# Shaping a minibinder for NusB

The starting design is an 88-residue minibinder that rests its third and fourth helices against a largely helical surface of the transcription antitermination factor NusB from Candidatus Midichloriaceae.

Target sequence: MTKETLDSTNNVQSLYSSRILIIQTIYSFDILDNKKDIKQISSDYVNYYKSKYPNKKLNVEFYEELINFIIHNISNIDNKIHSNLEKNWKLERLPKLVLSILRSGIGELLHVNNSNVAVIINDYLQITKSFNHLEELGFINSILDKIVK

Starting design: DEFILELLSEADEGSHDSDFSELVSLYKFIKSSPGASPKDIKALLEIFEELVDRAKNNPKLQKALSKILIPIMPAINDVLEKNQERNQ

Co-folded model of the target and the binder:
Amino acid sequence: MTKETLDSTNNVQSLYSSRILIIQTIYSFDILDNKKDIKQISSDYVNYYKSKYPNKKLNVEFYEELINFIIHNISNIDNKIHSNLEKNWKLERLPKLVLSILRSGIGELLHVNNSNVAVIINDYLQITKSFNHLEELGFINSILDKIVK
Amino acid sequence: DEFILELLSEADEGSHDSDFSELVSLYKFIKSSPGASPKDIKALLEIFEELVDRAKNNPKLQKALSKILIPIMPAINDVLEKNQERNQ
């Protein structure tokens, strides 16, 4: 493994953990139905996570930037999800964790420039498997592919 | 750990509901068991979401559930980490 390869691998693993925390933050914000400020949820999760898992890498700058982007663009993001649903389906019929994965994945794909989108999409699919939403993998993959094209 | 258990105990006293007892039991299983799996994560979140839906008109339960959500997410991450190690 070259020095450049090791650095690239570490960056991918750091973002993967941050993506999980982003998904959990967006999920929690949705569940609490605006009863708790997203900045307070974010602060609680990041501080607790660092205290509980001191050896786990988080890219806090990436986490905070993406959360902020998702919240300020949530209507556009939700419209893109809705445009990929069958006629007469509503977002509320999606499992809440699947909705959070889609919001986070679309948010990241809209926010990044010159990033390896295949790696990004694959990470969200791996996270989907980790939450046992195997039946939604094809659906999530299809939507995320369309965002990049 | 004792902070998390205190939150769960406080919420249990406010509910006396069998679904709440299931949430606590599954949380404890996930936190303590090397055998917890993605299916257990999904089950935990499904039970939690059922309780949230039922709490719409119960402010005491809503407050308890909102406090419980914060420790649940780190417990899930611990399962995710363990399962990644086994699949290598």
């Amino acid at each position: 493994m070259t020095k450049e390869t090791l650095d690239s691998t570490n960056n991918v693993q750091s973002l993967y953990s941050s993506r999980i925390l982003i998904i959990q933050t967006i999920y929690s914000f949705d569940i609490l139905d605006n009863k708790k400020d997203i900045k307070q949820i974010s602060s609680d999760y990041v501080n607790y996570y660092k205290s509980k898992y001191p050896n786990k890498k988080l890219n806090v700058e990436f986490y905070e930037e993406l959360i902020n982007f998702i919240i300020h663009n949530i209507s556009n993001i939700d419209n893109k999800i809705h445009s990929n649903l069958e006629k007469n389906w509503k977002l509320e019929r999606l499992p809440k964790l699947v909705l959070s994965i889609l919001r986070s994945g679309i948010g990241e794909l809209l926010h990044v420039n010159n990033s390896n989108v295949a790696v990004i999409i694959n990470d969200y699919l791996q996270i989907t498997k980790s939450f046992n939403h195997l039946e939604e993998l094809g659906f999530i993959n299809s939507i995320l592919d369309k965002i990049v094209k | 750990d004792e902070f998390i258990l205190e939150l769960l105990s406080e919420a249990d006293e406010g509910s006396h509901d069998s679904d709440f007892s299931e949430l606590v039991s599954l949380y404890k299983f996930i936190k303590s068991s090397p055998g917890a799996s993605p299916k257990d994560i999904k089950a935990l979140l499904e039970i939690f979401e059922e309780l949230v839906d039922r709490a719409k008109n119960n402010p005491k339960l809503q407050k308890a559930l909102s406090k419980i959500l914060i420790p649940i997410m780190p417990a899930i991450n611990d399962v995710l980490e363990k399962n990644q190690e086994r699949n290598q």

In helix 3, the binder's Ile41, Leu45, Phe48 and Val52 spread across the target's Phe131, Tyr27 and Ile31, while Glu49 hydrogen-bonds to that tyrosine. Helix 4 runs from Leu69, beside the target's Leu32, to Leu80, against the target's Ile20, and hydrogen-bonds to the target's Gln24 along the way. All structures and outcomes here are computed, and none has been tested in the laboratory. Each mutant alters the binder's running best, initially the starting design, and is compared with it.

## 1. Positions 49 and 75

What happens with glutamine in place of Glu49 and tyrosine in place of Ala75? The mutant comes out far behind in the prediction. Position 49, in helix 3, loses its hydrogen bond to the target's Tyr27 and its contact with Ile31, while the new tyrosine only grazes the target's Tyr48. Glutamine may be a poorer hydrogen-bond acceptor here, but neither mutation is tested alone.

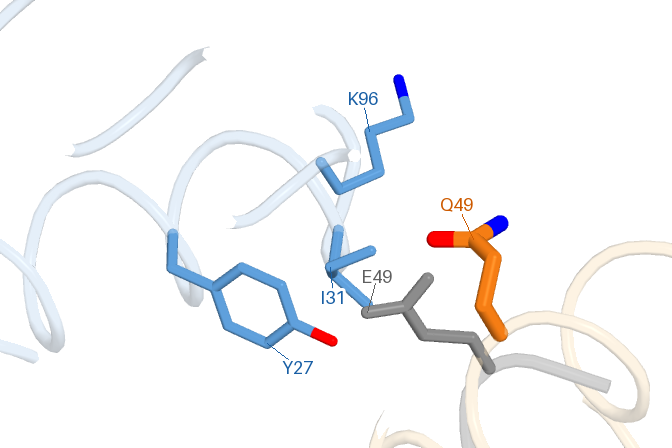
Glutamine in place of Glu49 near the target's Tyr27, Ile31 and Lys96, with the old side chain gray, the new one orange and target residues blue. Each close-up shows one of several predicted models, with close polar atoms joined by dashes; the text goes by what most predictions agree on, which may be fewer bonds.

## 2. Position 70

How does methionine in place of Ile70 fare? It scores above the starting design and becomes the running best. Isoleucine at this helix 4 position touches the target's Tyr45, and methionine reaches the target's Asp44 as well. A longer, unbranched chain probably follows this surface more closely.

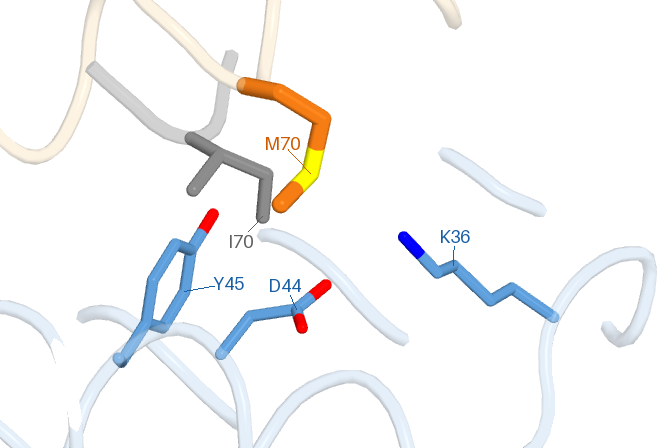
Methionine in place of Ile70, with the target's Lys36, Asp44 and Tyr45.

## 3. Position 78

What does tryptophan in place of Asp78 do? It is predicted to be very harmful. The aspartate hydrogen-bonds to the target's Tyr48 and Tyr53, whereas tryptophan merely brushes Tyr53. The binder's Met73 and Glu81 also lose hydrogen bonds, suggesting that the bulky ring unsettles helix 4.

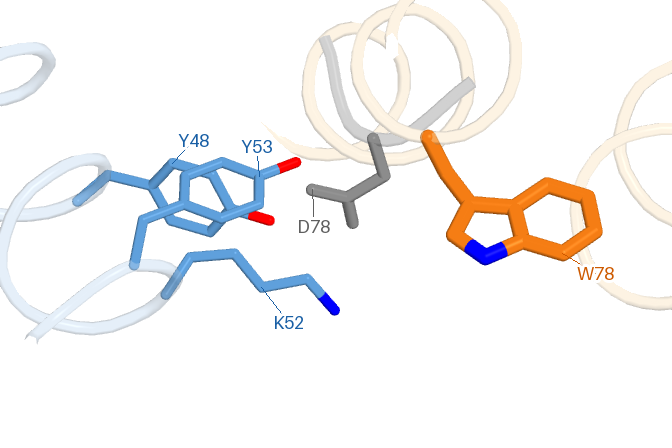
Tryptophan in place of Asp78, with the target's Tyr48, Lys52 and Tyr53.

## 4. Positions 74 and 78

What about valine in place of Pro74 with methionine in place of Asp78? The pair is predicted to be harmless but no gain, and is not kept. Valine touches the target's Tyr48 as proline does, while methionine gives up the aspartate's hydrogen bonds. Those bonds appear dispensable in this pairing, so tryptophan's bulk may be what counts against it.

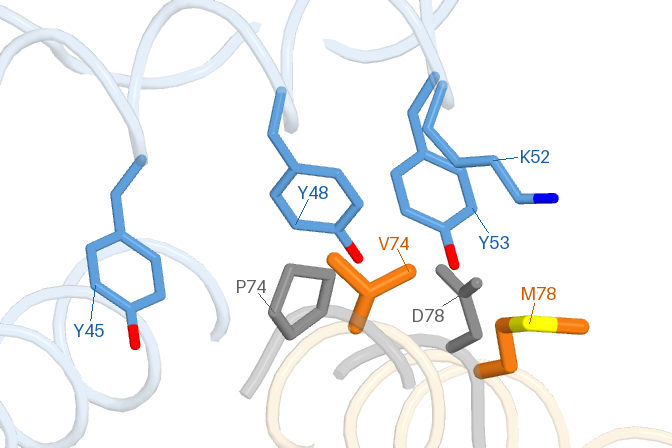
Valine in place of Pro74 and methionine in place of Asp78, with the target's Tyr45, Tyr48, Lys52 and Tyr53.

## 5. Positions 69 and 70

How does phenylalanine in place of Leu69 combine with valine in place of Met70? This mutant is less likely to bind, by the model. Phenylalanine keeps leucine's contacts with the target's Ser28, Ile31 and Leu32 but misses Tyr27. Valine retains methionine's partners, though a short, branched chain may cover them less well. Either mutation could be responsible.

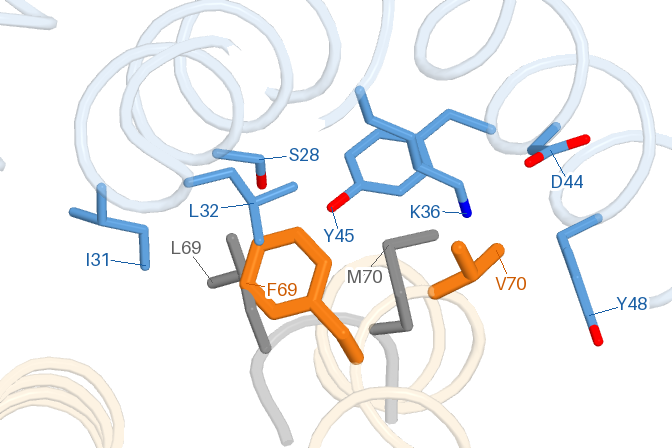
Phenylalanine in place of Leu69 and valine in place of Met70, with the target's Ser28, Ile31, Leu32, Asp44 and Tyr45.

## 6. Positions 69 and 74

What follows from arginine in place of Leu69 and methionine in place of Pro74? The mutant comes out ahead in the prediction and takes over as the running best. Arginine leaves the target's Tyr27 and Ile31, but still lies along Leu32 and adds a hydrogen bond to the backbone of Ser28. Methionine spans the target's Tyr45 and Tyr48, where proline meets only the latter, and removing proline may also steady helix 4. The credit belongs to the pair.

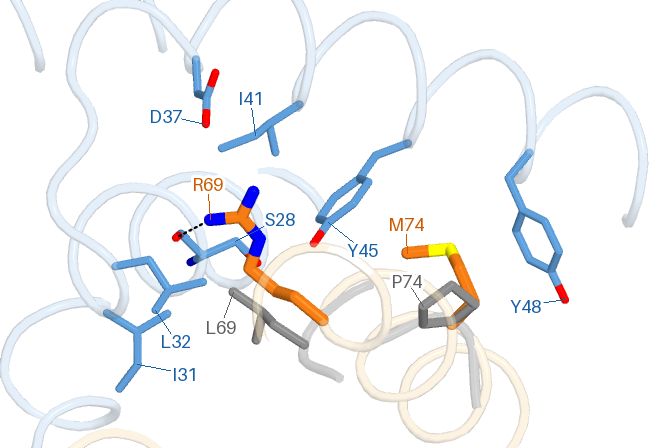
Arginine in place of Leu69 and methionine in place of Pro74, with the target's Ser28, Leu32, Tyr45 and Tyr48.

## 7. Position 66

Does lysine in place of Ser66 matter? It scores level with the running best, so serine stays. Lysine turns a glancing touch with the target's Leu32 into a fuller contact, which apparently adds little at this edge of the interface.

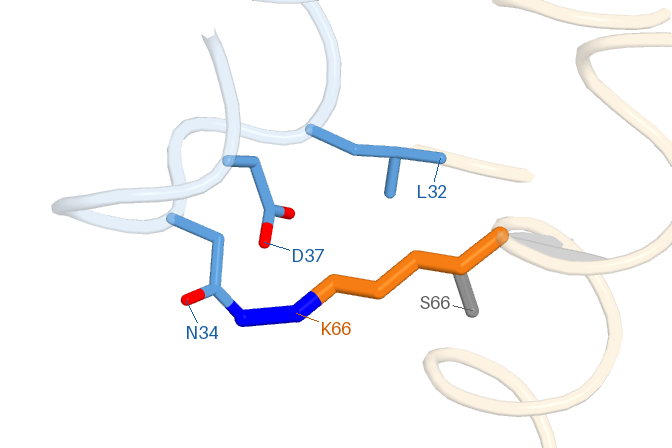
Lysine in place of Ser66, with the target's Leu32, Asn34 and Asp37.

## 8. Positions 3 and 73

How do methionine in place of Phe3 and histidine in place of Met73 fare together? They are computed to be unfavorable. Position 3, in helix 1, makes no lasting target contact before or after. Histidine keeps methionine's partners and adds hydrogen bonds to the target's Ser28 and Tyr45, but the binder's Arg69 loses its bond to the Ser28 backbone. A rigid polar ring may fit poorly between the target's Tyr27 and Tyr45.

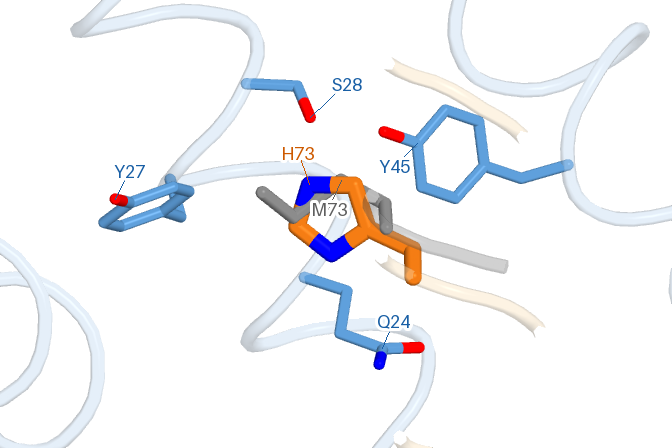
Histidine in place of Met73, with the target's Gln24, Tyr27, Ser28 and Tyr45.

## 9. Position 77

What changes with glutamine in place of Asn77? The prediction is about even, and asparagine stays. Glutamine preserves the hydrogen bond to the target's Gln24 and reaches the backbone of Ser17 and Leu21. Losses at the binder's Lys42, Val52 and Arg69 may offset these gains.

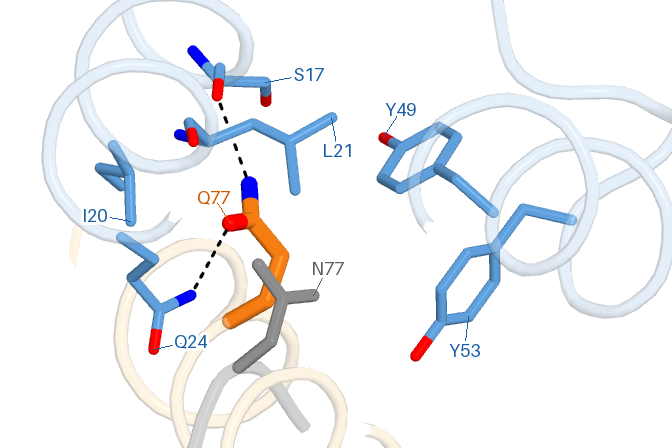
Glutamine in place of Asn77, with the target's Ser17, Ile20, Leu21, Gln24 and Tyr49.

## 10. Positions 3 and 39

What is the effect of methionine in place of Phe3 with alanine in place of Lys39? The pair is computed to be neutral and is left behind. Position 3 remains off the interface, and position 39, in helix 3, only skims the target's Asn132 with either side chain.

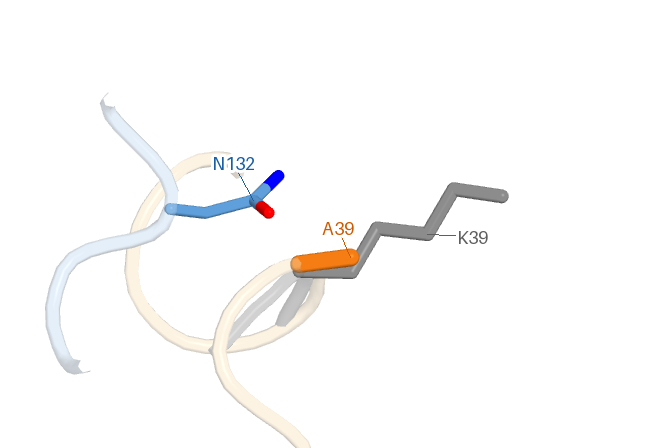
Alanine in place of Lys39, with the target's Asn132.

## 11. Position 73

How does histidine in place of Met73 do alone? It scores far below the running best. Histidine hydrogen-bonds to the target's Ser28, but the binder's Arg69, Met74 and Glu81 each give up an interaction, suggesting that the ring disturbs helix 4. The contacts do not explain why the penalty is milder when Phe3 also changes.

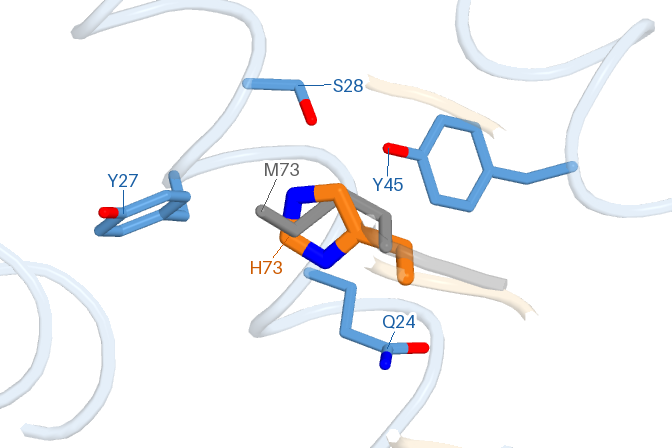
Histidine in place of Met73, with the target's Gln24, Tyr27, Ser28 and Tyr45.

## 12. Positions 66 and 81

What comes of lysine in place of Ser66 plus aspartate in place of Glu81? The mutant falls behind in the prediction. Late in helix 4, glutamate hydrogen-bonds to the target's Ser17 and Tyr49, touches Tyr53 and forms a salt bridge with Lys56. The shorter aspartate keeps only the salt bridge. Since the binder's Lys66 is neutral alone, lost reach at position 81 is the likelier cause.

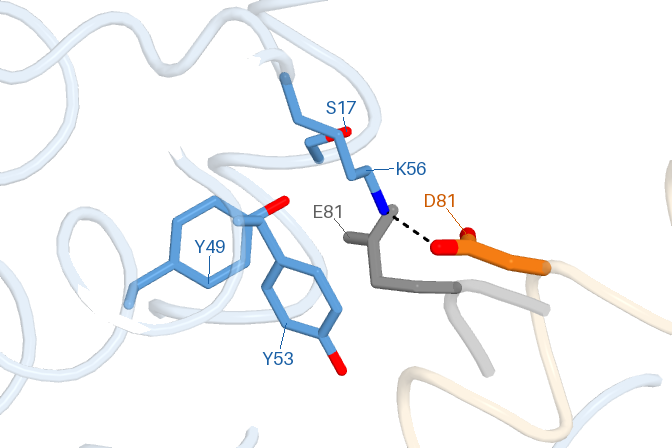
Aspartate in place of Glu81, with the target's Ser17, Tyr49, Tyr53 and Lys56.

## 13. Positions 38 and 78

What about asparagine in place of Pro38 and threonine in place of Asp78? Together they are predicted to be harmful. Asparagine, early in helix 3, keeps proline's contacts with the target's Ser130 and Asn132, and threonine still hydrogen-bonds to the target's Tyr53. Other contacts shift in both directions, leaving no clear explanation.

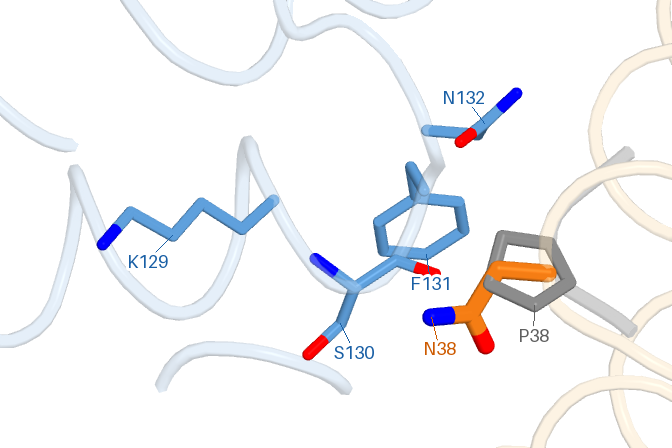
Asparagine in place of Pro38, with the target's Lys129, Ser130, Phe131 and Asn132.

## 14. Position 81

Where does tryptophan in place of Glu81 land? It scores below the running best. The ring leans on the target's Lys56 but forfeits the salt bridge and the hydrogen bonds to Ser17 and Tyr49. Bulk seems a poor substitute for a well-placed carboxylate.

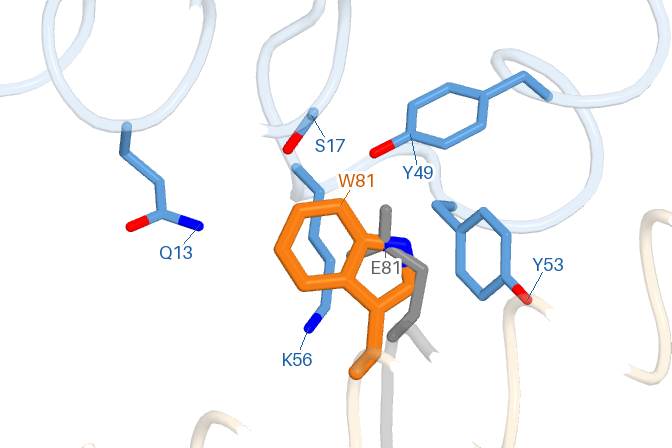
Tryptophan in place of Glu81, with the target's Ser17, Tyr49, Tyr53 and Lys56.

## 15. Positions 80 and 84

What do methionine in place of Leu80 and lysine in place of Gln84 bring? By the model, the mutant is less likely to bind. Methionine keeps leucine's contacts with the target's Ile20, Ser130 and Phe131. Lysine loses glutamine's hydrogen bond to the target's Ser17 and draws away from Tyr16, a plausible cause that this pair cannot isolate.

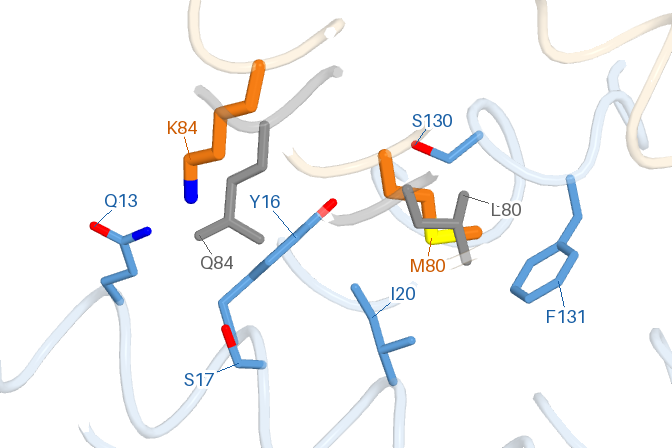
Methionine in place of Leu80 and lysine in place of Gln84, with the target's Tyr16, Ser17, Ile20, Ser130 and Phe131.

## 16. Position 77

How does valine in place of Asn77 compare? It is computed to be unfavorable. Valine touches the target's Tyr49, but its side chain cannot hydrogen-bond to Gln24. Asparagine and glutamine both make that bond and fare alike, which suggests that the amide matters more than the length.

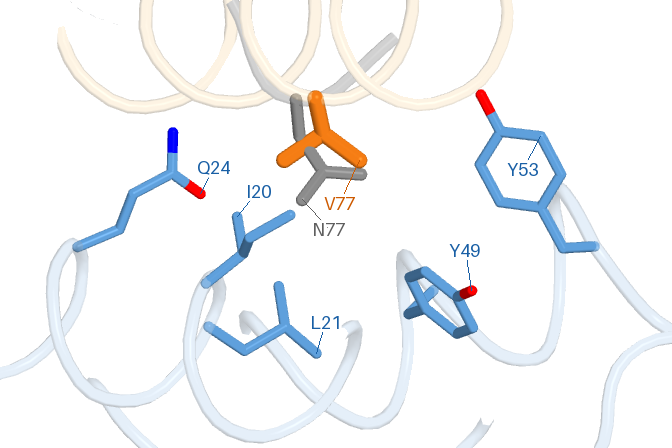
Valine in place of Asn77, with the target's Ile20, Leu21, Gln24 and Tyr49.

## 17. Positions 45 and 81

What happens with phenylalanine in place of Leu45 and tyrosine in place of Glu81? The mutant comes out well behind in the prediction. Phenylalanine adds the target's Leu97 to leucine's partners. Tyrosine spreads over glutamate's partners and the target's Ile20, but without the hydrogen bonds or salt bridge. That loss fits the other results at position 81, though crowding by phenylalanine may contribute.

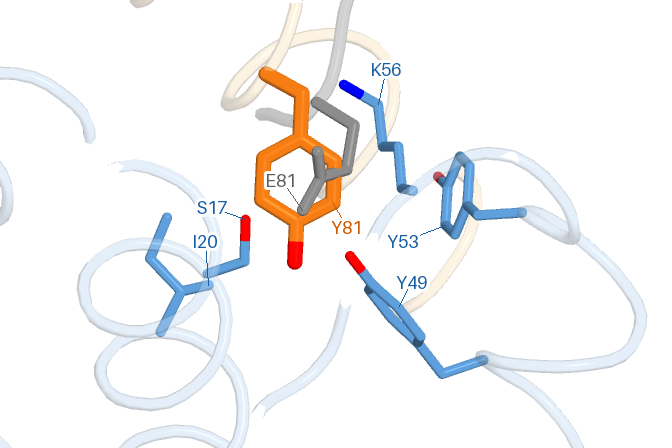
Tyrosine in place of Glu81, with the target's Ser17, Ile20, Tyr49, Tyr53 and Lys56.

## 18. Position 73

What does glutamate in place of Met73 do? It is predicted to be strongly harmful. Glutamate gains a side-chain hydrogen bond to the target's Gln24 but loses contact with Tyr27. Sheltering a charge here is probably costly, and, as with histidine, new polar bonds do not seem to replace methionine's nonpolar fit.

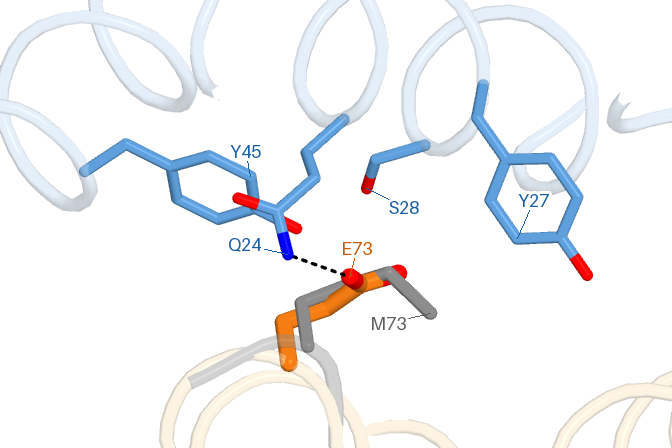
Glutamate in place of Met73, with the target's Gln24, Tyr27, Ser28 and Tyr45.

## 19. Positions 78 and 81

How does glutamate in place of Asp78 work with aspartate in place of Glu81? The swap scores below the running best. Position 78 still touches the target's Tyr53 but no longer hydrogen-bonds to it, and position 81 again keeps only its salt bridge to the target's Lys56. Net charge is unchanged, so the placement of the acids probably matters.

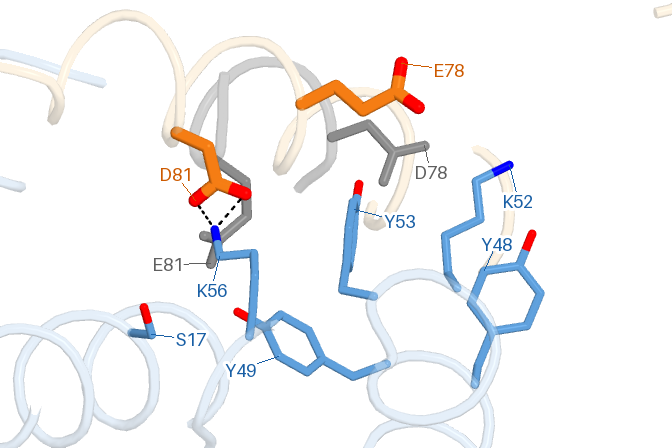
Glutamate in place of Asp78 and aspartate in place of Glu81, with the target's Ser17, Tyr49, Tyr53 and Lys56.

## The best design and what the target wants

The best design overall is mutant 6, which carries arginine in place of Leu69, methionine in place of Ile70 and methionine in place of Pro74. It scores above the start, and its interface is predicted with confidence.

Final design: DEFILELLSEADEGSHDSDFSELVSLYKFIKSSPGASPKDIKALLEIFEELVDRAKNNPKLQKALSKIRMPIMMAINDVLEKNQERNQ

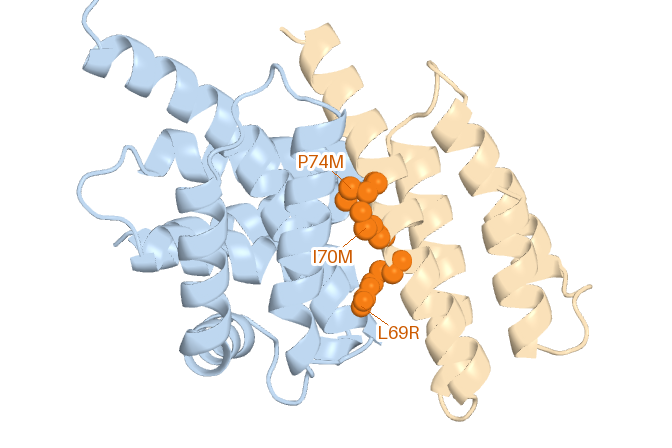
The whole final complex, with the target pale blue, the binder pale orange and side chains that differ from the start as orange spheres.

The predictions favor flexible, nonpolar side chains against the target's tyrosines, with the binder's Met70, Met73 and Met74 together covering Tyr27, Tyr45 and Tyr48. Arginine at binder position 69 is favored in combination with Met74. The binder's Ile41, Leu45, Phe48, Val52, Ile76 and Leu80 supply further nonpolar contact, though none is varied alone.

Among polar binder positions, the predictions favor an amide at 77 for the target's Gln24, and glutamate at 81 to reach the target's Ser17, Tyr49 and Lys56 at once. Keeping the binder's Glu49 and Gln84 also looks prudent, on the weaker evidence of paired mutations. Positions 3, 39 and 66 appear tolerant of the changes tried.

In the binder, the predictions argue against histidine or glutamate at 73, valine at 77, tryptophan at 78, and a shorter or aromatic side chain at 81. Added contacts alone are a poor guide, since several mutants gain them while losing the nonpolar fit or polar partners that this surface seems to prefer.